# Side-chain requirements for a nanobody against a pectinesterase inhibitor domain

A largely helical surface that mixes methionine and aromatic side chains with acidic and basic ones poses a problem of chemical matching: a binder must cover the nonpolar patches while leaving the neighbouring charges paired or exposed to water. The target here, a pectinesterase inhibitor domain-containing protein from Fagales, presents such a surface to a nanobody. All structures and binding effects described are computed, not measured.

Target sequence: MKFAAFLIVLVLLQQYSLKEVGADLISDTCGKTDRSYLCAKYLRMDPRGASARDAKGLTRVSYEFVLDSATGTLSRVKNLITGSNDPALKKYLNMCSNFYATIVSDKVPNALKNLDSNSYVTAASLMSDAMFEAQMCERSFSIGPDVRRSPLTDKNTMVINLSDIAMHLTTSLP

Starting nanobody: QVQLVETGGGLVQPGGSLRLSCTASGFTLIFSIVTWYRQAPGKQRELVAVIAFASGRTNYTDSVRGRFTISRDNTKNMVYLQMNSLKPEDTAVYYCNVFTSGSWGQGTQVTVSS

Structure prediction before any mutation:
């Protein structure tokens, strides 16, 4: 009885230890970047991360996560525009709408095509441009004399961080 | 260890020109977004110009647009700020930095005075 229970506990501890001690694909792939903690955190948030089979597949998940996050942010921007009576804030939100439309319609779709065709320098450059667009949205609220607090800081930060991770994952591909 | 070093500041008369340089050691700028900031005494640090190093895309704060040009040299891991038609309002310490949060360098002083 005690010997069998001890063996069951050891088997369960081994399974748990293998999951915690053994490198998994996310930990191994993110470990090749200088963003290892944040990379692993974000890739574990996306259920597609668990289904990826290699580093390129994980990198593709990061692009899809950028696209999903940027798409959600674009929807939020459009809702804020329709709900605002502040002309300066609406001007800045319209600038953000254009920046995020560029991410969603141009930068990330073309980055995915280049990733899939192993054109990694081009793919990484396009993800850097996606990060640039998100930064320009955040800065729009303070670029002129009618300064406003950005209502998008958390969402812009998410897209910036995801795009940065996607770019570094791409440059780590063999 | 990330190290960014600013050079090229100095004293110049109104209407004059200066060229600032930003160099990185310990990492490549190839996929970085490099930003020039400035800070006048008693004021908050403000954005001046930004470049996506890989693509060469740029943007500027309104007060410098048309007078300042940010550029990069892919072969030397360097970013430049060409400042033309300088005004007393441009007097500040100028810093370059990358997207990642972190420490600031010493900057380079630009003084525009008659």
């Amino acid at each position: 009885m005690k010997f069998a229970a001890f063996l069951i506990v050891l088997v369960l501890l081994q399974q748990y230890s293998l999951k915690e001690v053994g490198a998994d694909l996310i930990s191994d792939t993110c470990g090749k970047t200088d963003r290892s903690y944040l990379c692993a955190k974000y890739l574990r948030m996306d259920p597609r991360g668990a289904s990826a089979r290699d580093a390129k597949g994980l990198t593709r998940v990061s692009y899809e996560f950028v696209l999903d996050s940027a798409t959600g942010t674009l929807s939020r921007v459009k809702n804020l525009i329709t709900g605002s009576n502040d002309p300066a804030l609406k001007k800045y939100l319209n600038m953000c709408s254009n920046f995020y439309a560029t991410i969603v319609s141009d930068k990330v779709p073309n980055a995915l095509k280049n990733l899939d065709s192993n054109s990694y320098v081009t793919a990484a450059s396009l993800m850097s441009d996606a990060m640039f667009e998100a930064q320009m949205c955040e800065r729009s609220f303070s670029i002129g004399p009618d300064v406003r607090r950005s209502p998008l800081t958390d969402k812009n930060t998410m897209v910036i961080n995801l795009s940065d991770i996607a770019m570094h994952l791409t440059t780590s591909l063999p | 260890q990330v190290q960014l070093v600013e050079t090229g500041g100095g004293l110049v008369q109104p209407g004059g020109s200066l060229r600032l340089s930003c160099t990185a050691s310990g990492f490549t700028l190839i996929f970085s977004i490099v930003t020039w900031y400035r800070q006048a005494p008693g004021k908050q640090r403000e954005l001046v110009a930004v470049i996506a190093f890989a693509s060469g895309r740029t943007n500027y704060t309104d007060s410098v647009r048309g007078r300042f040009t940010i550029s990069r040299d892919n072969t030397k891991n360097m970013v430049y700020l060409q400042m033309n038609s300088l005004k007393p309002e441009d007097t500040a310490v100028y810093y370059c930095n990358v997207f990642t949060s972190g420490s600031w360098g010493q900057g380079t002083q630009v003084t525009v005075s008659s």

Numbering is sequential along each chain and follows no antibody scheme. Each variant makes one swap in the working design, the best nanobody up to that point, and is compared with it.

## 1. Ser32Arg

For Ser32Arg, predicted binding to the target is much higher. Ser32, in the binder's CDR1, has no consistent target contact, while the arginine lies near the target's Arg35, a pairing of like charges that would not normally help. The binder's framework residue Thr61 gains a hydrogen bond to the backbone of target Ile143, so the benefit may be indirect; the local contacts do not explain it. The swap is carried forward.

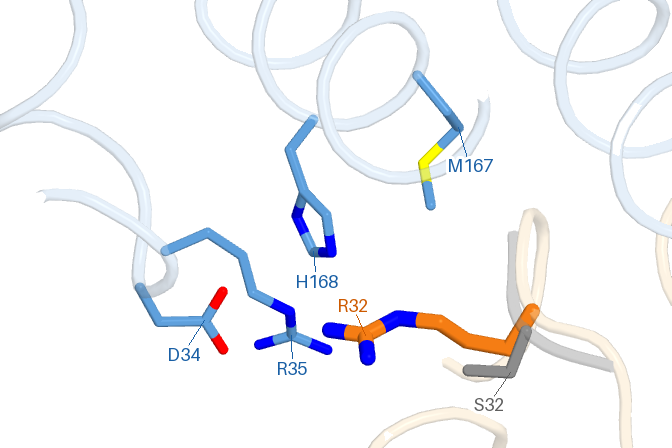
Ser32Arg, with the old side chain in gray, the new one in orange and target Asp34, Arg35, Met167 and His168 in blue. The close-ups each come from a single predicted structure, whose polar contacts are dashed; the text counts only contacts that most of the models share.

## 2. Ile30Leu

For the Ile30Leu variant, we would expect stronger binding than the working design's. Neither isomer makes a lasting contact with the target from this CDR1 position, which leaves the gain unexplained. Leu30 joins Arg32 in the working design.

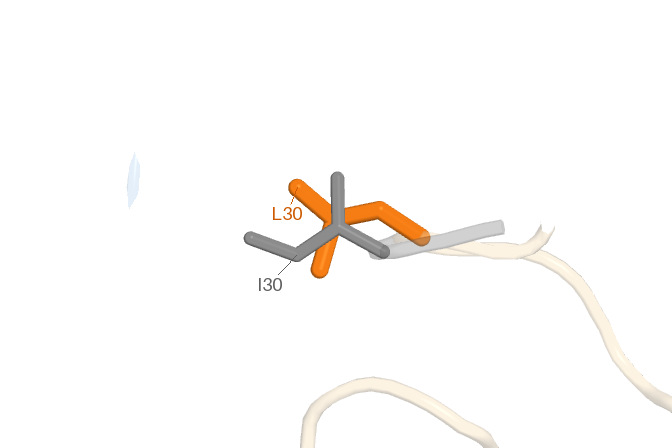
Ile30Leu, with no target residue near enough to be drawn.

## 3. Ile33Phe

The Ile33Phe swap is predicted to hurt binding severely. Ile33 of CDR1 nestles against target Met131, Phe132 and Gln135, whereas the phenylalanine variant cannot be placed reliably on the target. The ring is plausibly too bulky for a space that suits a compact, branched side chain. Ile33 stays.

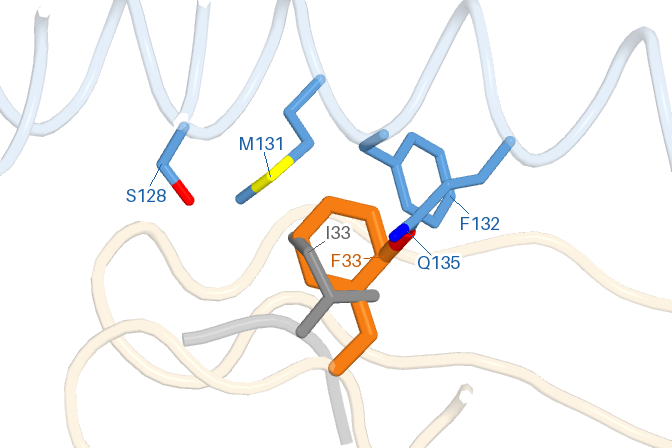
Ile33Phe beside target Ser128, Met131, Phe132 and Gln135.

## 4. Phe31Val

Relative to the working design, the computed binding outcome for Phe31Val is a large loss. Phe31 of CDR1 covers a mostly nonpolar patch formed by target Val121, Ala124, Ser125, Met167 and Thr171, and its backbone hydrogen bonds to target Ser128. No well-defined complex emerges with valine, which is hydrophobic but probably too small to span the patch. The swap is discarded.

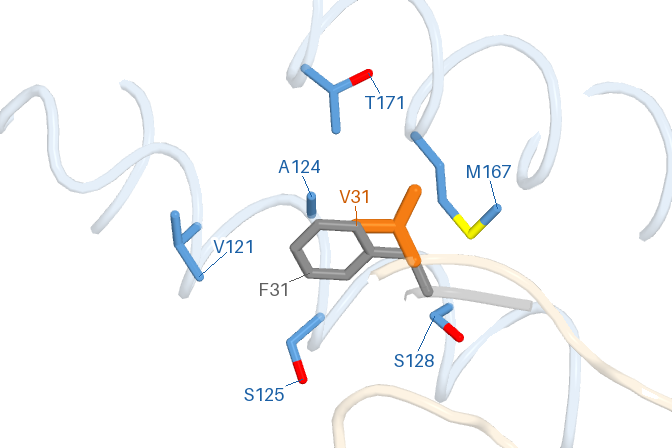
Phe31Val among target Val121, Ala124, Ser125, Ser128, Met167 and Thr171.

## 5. Arg57Asn

The binder with Arg57Asn is predicted to underperform the working design. Arg57 of CDR2 rests against target Asp129 and Phe132 and forms a salt bridge with target Glu133, although it also approaches the target's positively charged Lys107. Asparagine keeps only the Phe132 contact. Losing the charge pair appears to cost more than any relief from repulsion returns, and Arg57 is retained.

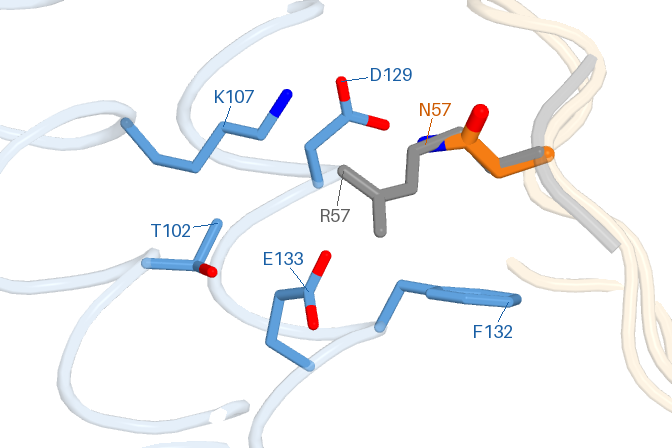
Arg57Asn with target Thr102, Lys107, Asp129, Phe132 and Glu133.

## 6. Phe31His

If Phe31His were made, binding would be expected to be badly compromised. The variant has no dependable bound arrangement to compare with phenylalanine's fit between target Val121 and Met167. Histidine is aromatic but smaller and more polar, which suggests that a flat ring alone does not satisfy this patch. The binder keeps Phe31.

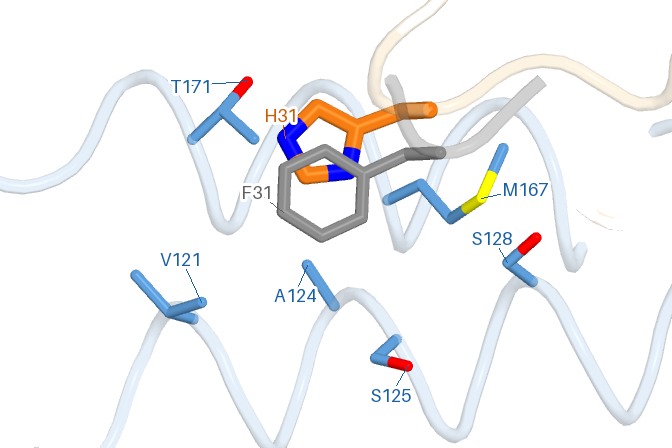
Phe31His among target Val121, Ala124, Ser125, Met167 and Thr171.

## 7. Ile33Leu

For Ile33Leu, modelled binding is much lower. Leucine still meets target Met131 and Phe132 but gives up Gln135. Elsewhere, binder Tyr37 loses its hydrogen bond to target Arg139, and binder Arg32, which does not always sit near target Arg35, now does. Since the two isomers are similar in volume and hydrophobicity, the position of the branch seems to matter. Isoleucine remains.

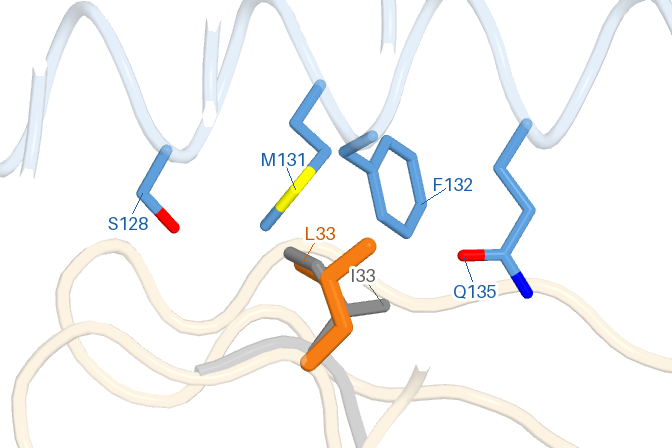
Ile33Leu beside target Ser128, Met131, Phe132 and Gln135.

## 8. Ile33Glu

For the Ile33Glu variant, we would expect far weaker binding than the working design's. Its placement on the target is too uncertain for new contacts to be assigned. A carboxylate in isoleucine's place would face the target's nonpolar Met131 and Phe132, likely adding the cost of shedding water to a mismatch in shape. The swap is dropped.

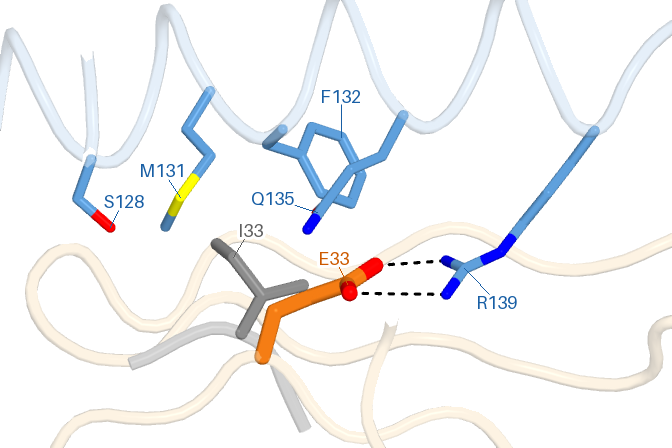
Ile33Glu with target Met131, Phe132, Gln135 and Arg139.

## 9. Ala54Leu

The Ala54Leu swap sharply reduces predicted binding. Ala54 of CDR2 touches target Ser125, and leucine extends that contact to target Ala124, Ser128 and Met167. At the same time, binder Phe31 leaves target Val121, Ala124 and Ser125 and picks up target His168. Binder Asn59 also reaches target Phe132, and binder Arg32 nears target Arg35. Leucine appears to compete with Phe31 for the same surface, so its added contacts come at a neighbour's expense. Ala54 is kept.

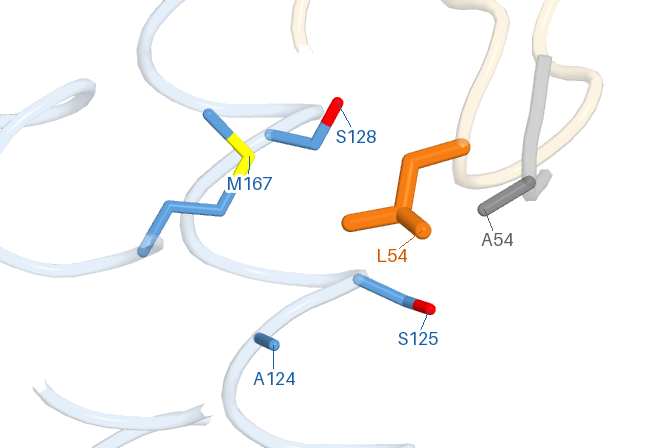
Ala54Leu against target Ala124, Ser125, Ser128 and Met167.

## 10. Ala52Tyr

The predicted binding outcome for Ala52Tyr, set against the working design, is a heavy loss. Ala52 of CDR2 lies directly against target Phe132, and the tyrosine variant yields no trustworthy complex. Where a methyl group already reaches the target, there is probably no room for a phenol ring. Alanine stays.

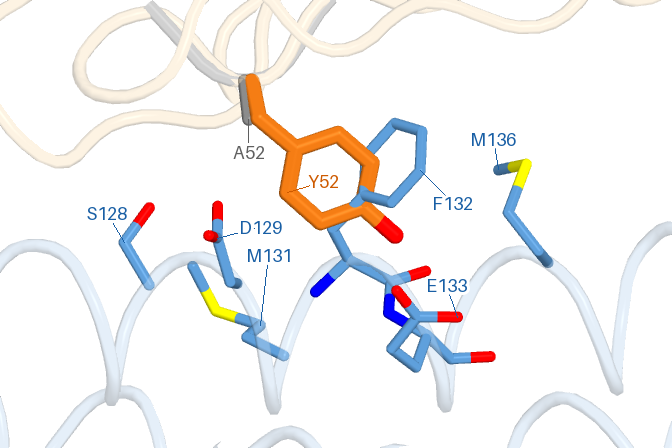
Ala52Tyr laid onto the earlier design's pose, with target Asp129, Met131, Phe132, Glu133 and Met136.

## 11. Arg57His

The binder with Arg57His is computed to fall far short of the working design. Histidine remains against target Phe132 but loses the target's Asp129 and the salt bridge to its Glu133. A backbone hydrogen bond between binder Asp62 and target Ile143 also disappears. Shorter and mostly neutral, histidine presumably cannot serve the acidic residues as arginine does. The swap is not adopted.

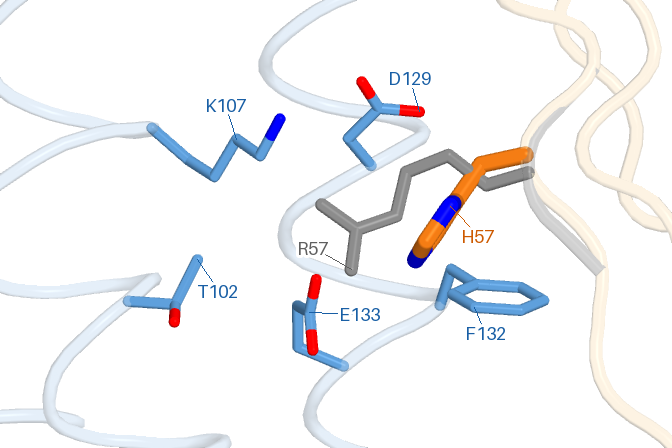
Arg57His with target Lys107, Asp129, Phe132 and Glu133.

## 12. Ser55Gly

If Ser55Gly were made, binding would be expected to suffer greatly. Ser55 of CDR2 hydrogen bonds to target Asp129, while glycine holds no stable contact. Binder Ala54 also comes away from target Ser125, and binder Arg32 approaches target Arg35. Both the missing hydroxyl and a more flexible loop may contribute. Ser55 is retained.

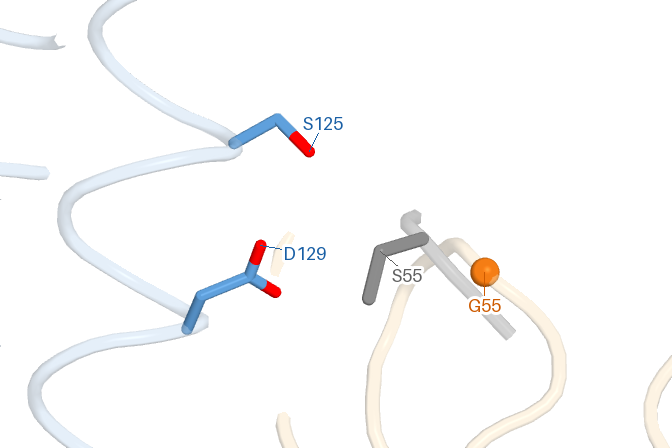
Ser55Gly next to target Ser125 and Asp129.

## 13. Phe31Leu

For Phe31Leu, computed binding is far lower. Leucine preserves the backbone hydrogen bond to target Ser128 and contact with target Ala124, Ser125, Met167 and Thr171, but no longer reaches Val121. Binder Arg32 again lies near target Arg35. Together with the valine and histidine variants, this suggests that the patch needs both the breadth and the nonpolar face of a six-membered ring. Phe31 stays.

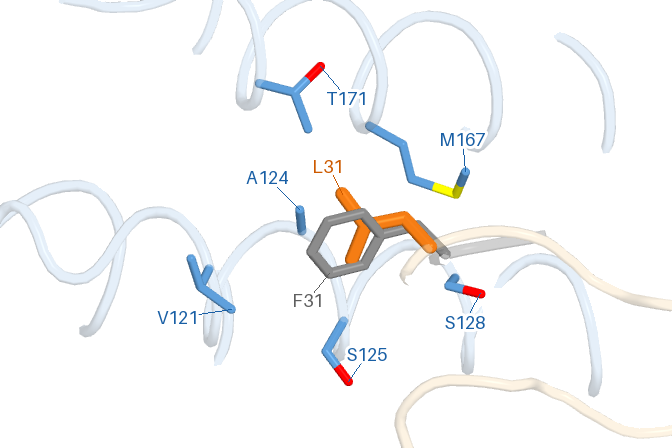
Phe31Leu among target Val121, Ala124, Ser125, Ser128, Met167 and Thr171.

## 14. Ile51Gln

For the Ile51Gln variant, we would expect much weaker binding than the working design's. Either residue at this CDR2 position only grazes target Phe132. However, binder Ser55 loses its hydrogen bond to target Asp129, and binder Arg57 is no longer close to target Lys107. Isoleucine may therefore support the loop's shape from within the nanobody, a role poorly suited to a polar amide. The swap is set aside.

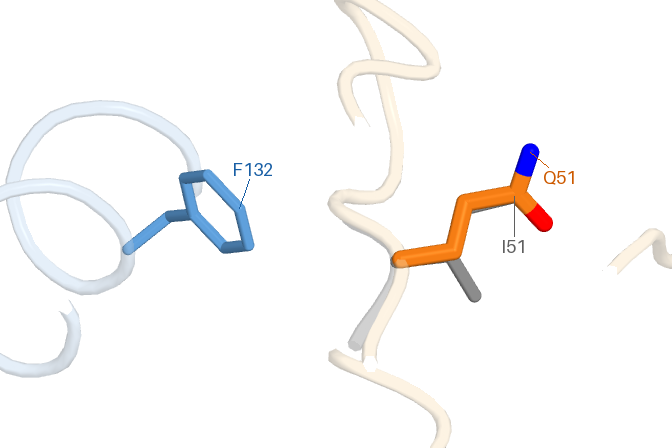
Ile51Gln with target Phe132.

## 15. Asn59Lys

The Asn59Lys swap is predicted to hurt binding. Asn59 of CDR2 leans on target Met136; lysine keeps that contact and adds the target's Phe99. Meanwhile, the backbone hydrogen bond between binder Asp62 and target Ile143 is lost, which may outweigh the extra packing. Asn59 remains.

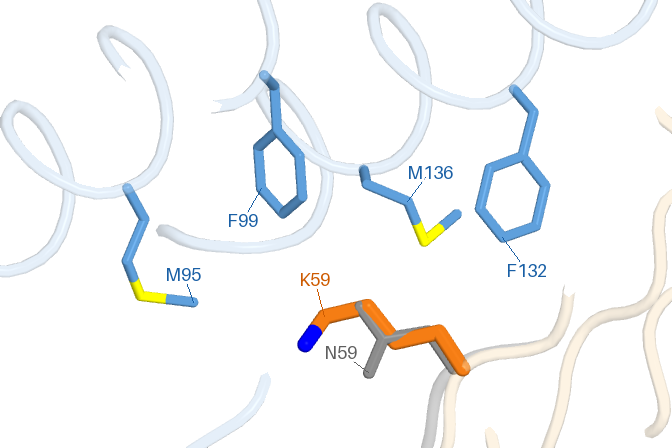
Asn59Lys with target Met95, Phe99, Phe132 and Met136.

## 16. Arg57Gly

Compared with the working design, the modelled binding outcome for Arg57Gly is a large loss. Glycine removes the side chain that lies along target Phe132 and pairs with target Glu133, and no reliable binding geometry results. As with asparagine and histidine, the loss is consistent with a need for length and positive charge. Arg57 is kept.

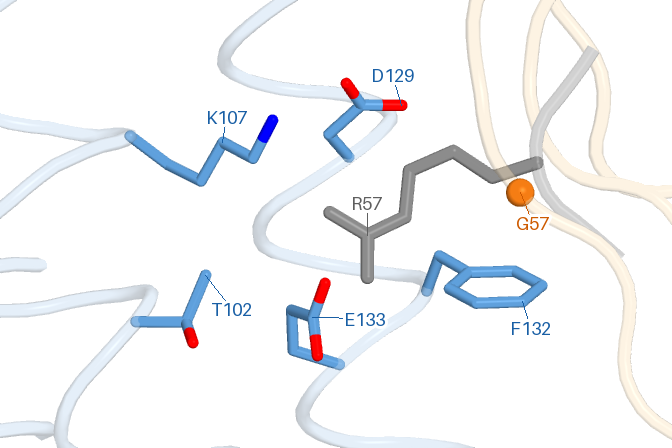
Arg57Gly laid onto the earlier design's pose, with target Lys107, Asp129, Phe132 and Glu133.

## 17. Phe99Leu

The binder with Phe99Leu is predicted to outbind the working design. The binder's Phe99, in CDR3, contacts target Gln135 and Ile160. Leucine keeps both and recovers target Met131, which phenylalanine touches in the starting design. Next to it, binder Thr100 now meets and hydrogen bonds to target Asp164, although binder Tyr37 loses its bond to target Arg139. The smaller side chain may let CDR3 settle closer to the helices. Leu99 is carried forward.

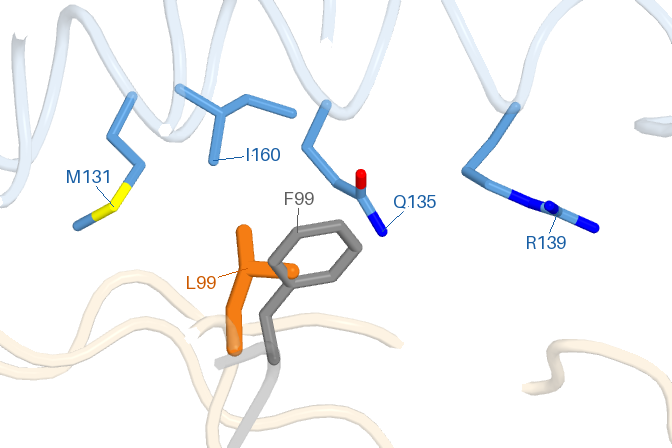
Phe99Leu beside target Met131, Gln135, Arg139 and Ile160.

## 18. Phe31Tyr

If Phe31Tyr were made, binding would be expected to stay about the same. Like phenylalanine, tyrosine covers target Val121, Ala124, Ser125, Met167 and Thr171 and hydrogen bonds through its backbone to target Ser128. The shared ring appears to do the work, with no evident benefit from the hydroxyl. The working design keeps Phe31.

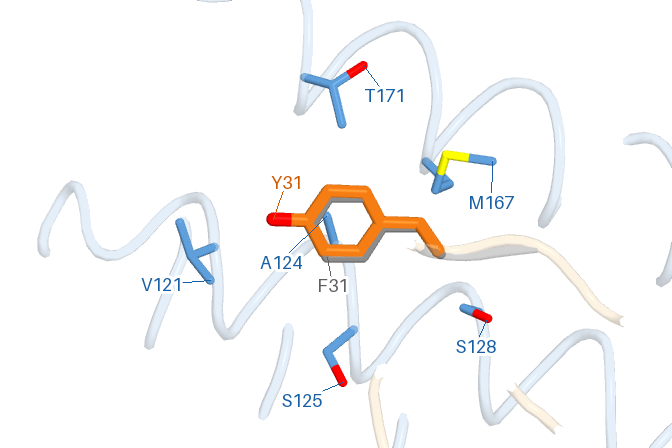
Phe31Tyr among target Val121, Ala124, Ser125, Ser128, Met167 and Thr171.

## The final design and what the target favors

The best design overall is Ile30Leu/Ser32Arg/Phe99Leu. It is predicted to bind far better than the starting nanobody, and its interface is modelled with confidence.

Final nanobody: QVQLVETGGGLVQPGGSLRLSCTASGFTLLFRIVTWYRQAPGKQRELVAVIAFASGRTNYTDSVRGRFTISRDNTKNMVYLQMNSLKPEDTAVYYCNVLTSGSWGQGTQVTVSS

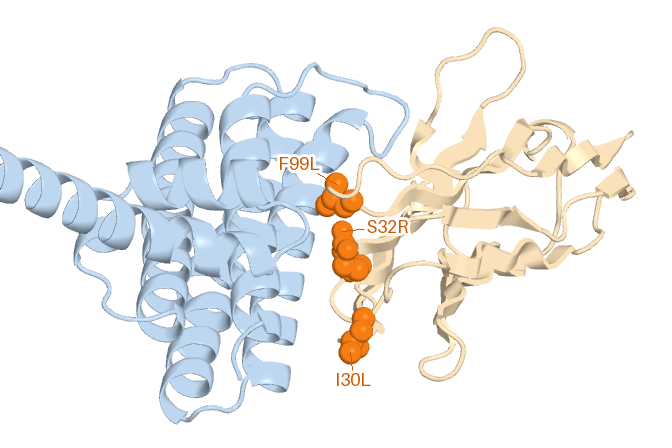
The final complex, with the target in pale blue, the binder in pale orange and the Ile30Leu/Ser32Arg/Phe99Leu side chains as orange spheres.

The predictions favor closely fitted nonpolar side chains at the center of the interface. Binder position 31 calls for phenylalanine or tyrosine over the target patch spanning Val121 and Met167, and position 33 for isoleucine against target Met131 and Phe132. Leucine is preferred to phenylalanine at binder position 99, where it accompanies a hydrogen bond from binder Thr100 to target Asp164. Alanine suits binder positions 52 and 54, where space appears limited.

Around this center, the predictions favor partners for the target's acids: binder Ser55 for Asp129 and binder Arg57 for Glu133. They also favor keeping binder Asn59 on target Met136, along with the framework hydrogen bonds to the backbone of target Ile143. The binder's Leu30, Arg32 and Ile51 are each preferred to the one alternative examined, for reasons their direct contacts do not reveal.

The computed results argue against smaller side chains at binder position 31, altered shape or added charge at 33, bulk at 52 or 54, glutamine at 51, lysine at 59, and removal of the hydroxyl at 55 or the long cation at 57. Additional contact is not in itself a predicted gain when it displaces interactions that the binder already makes.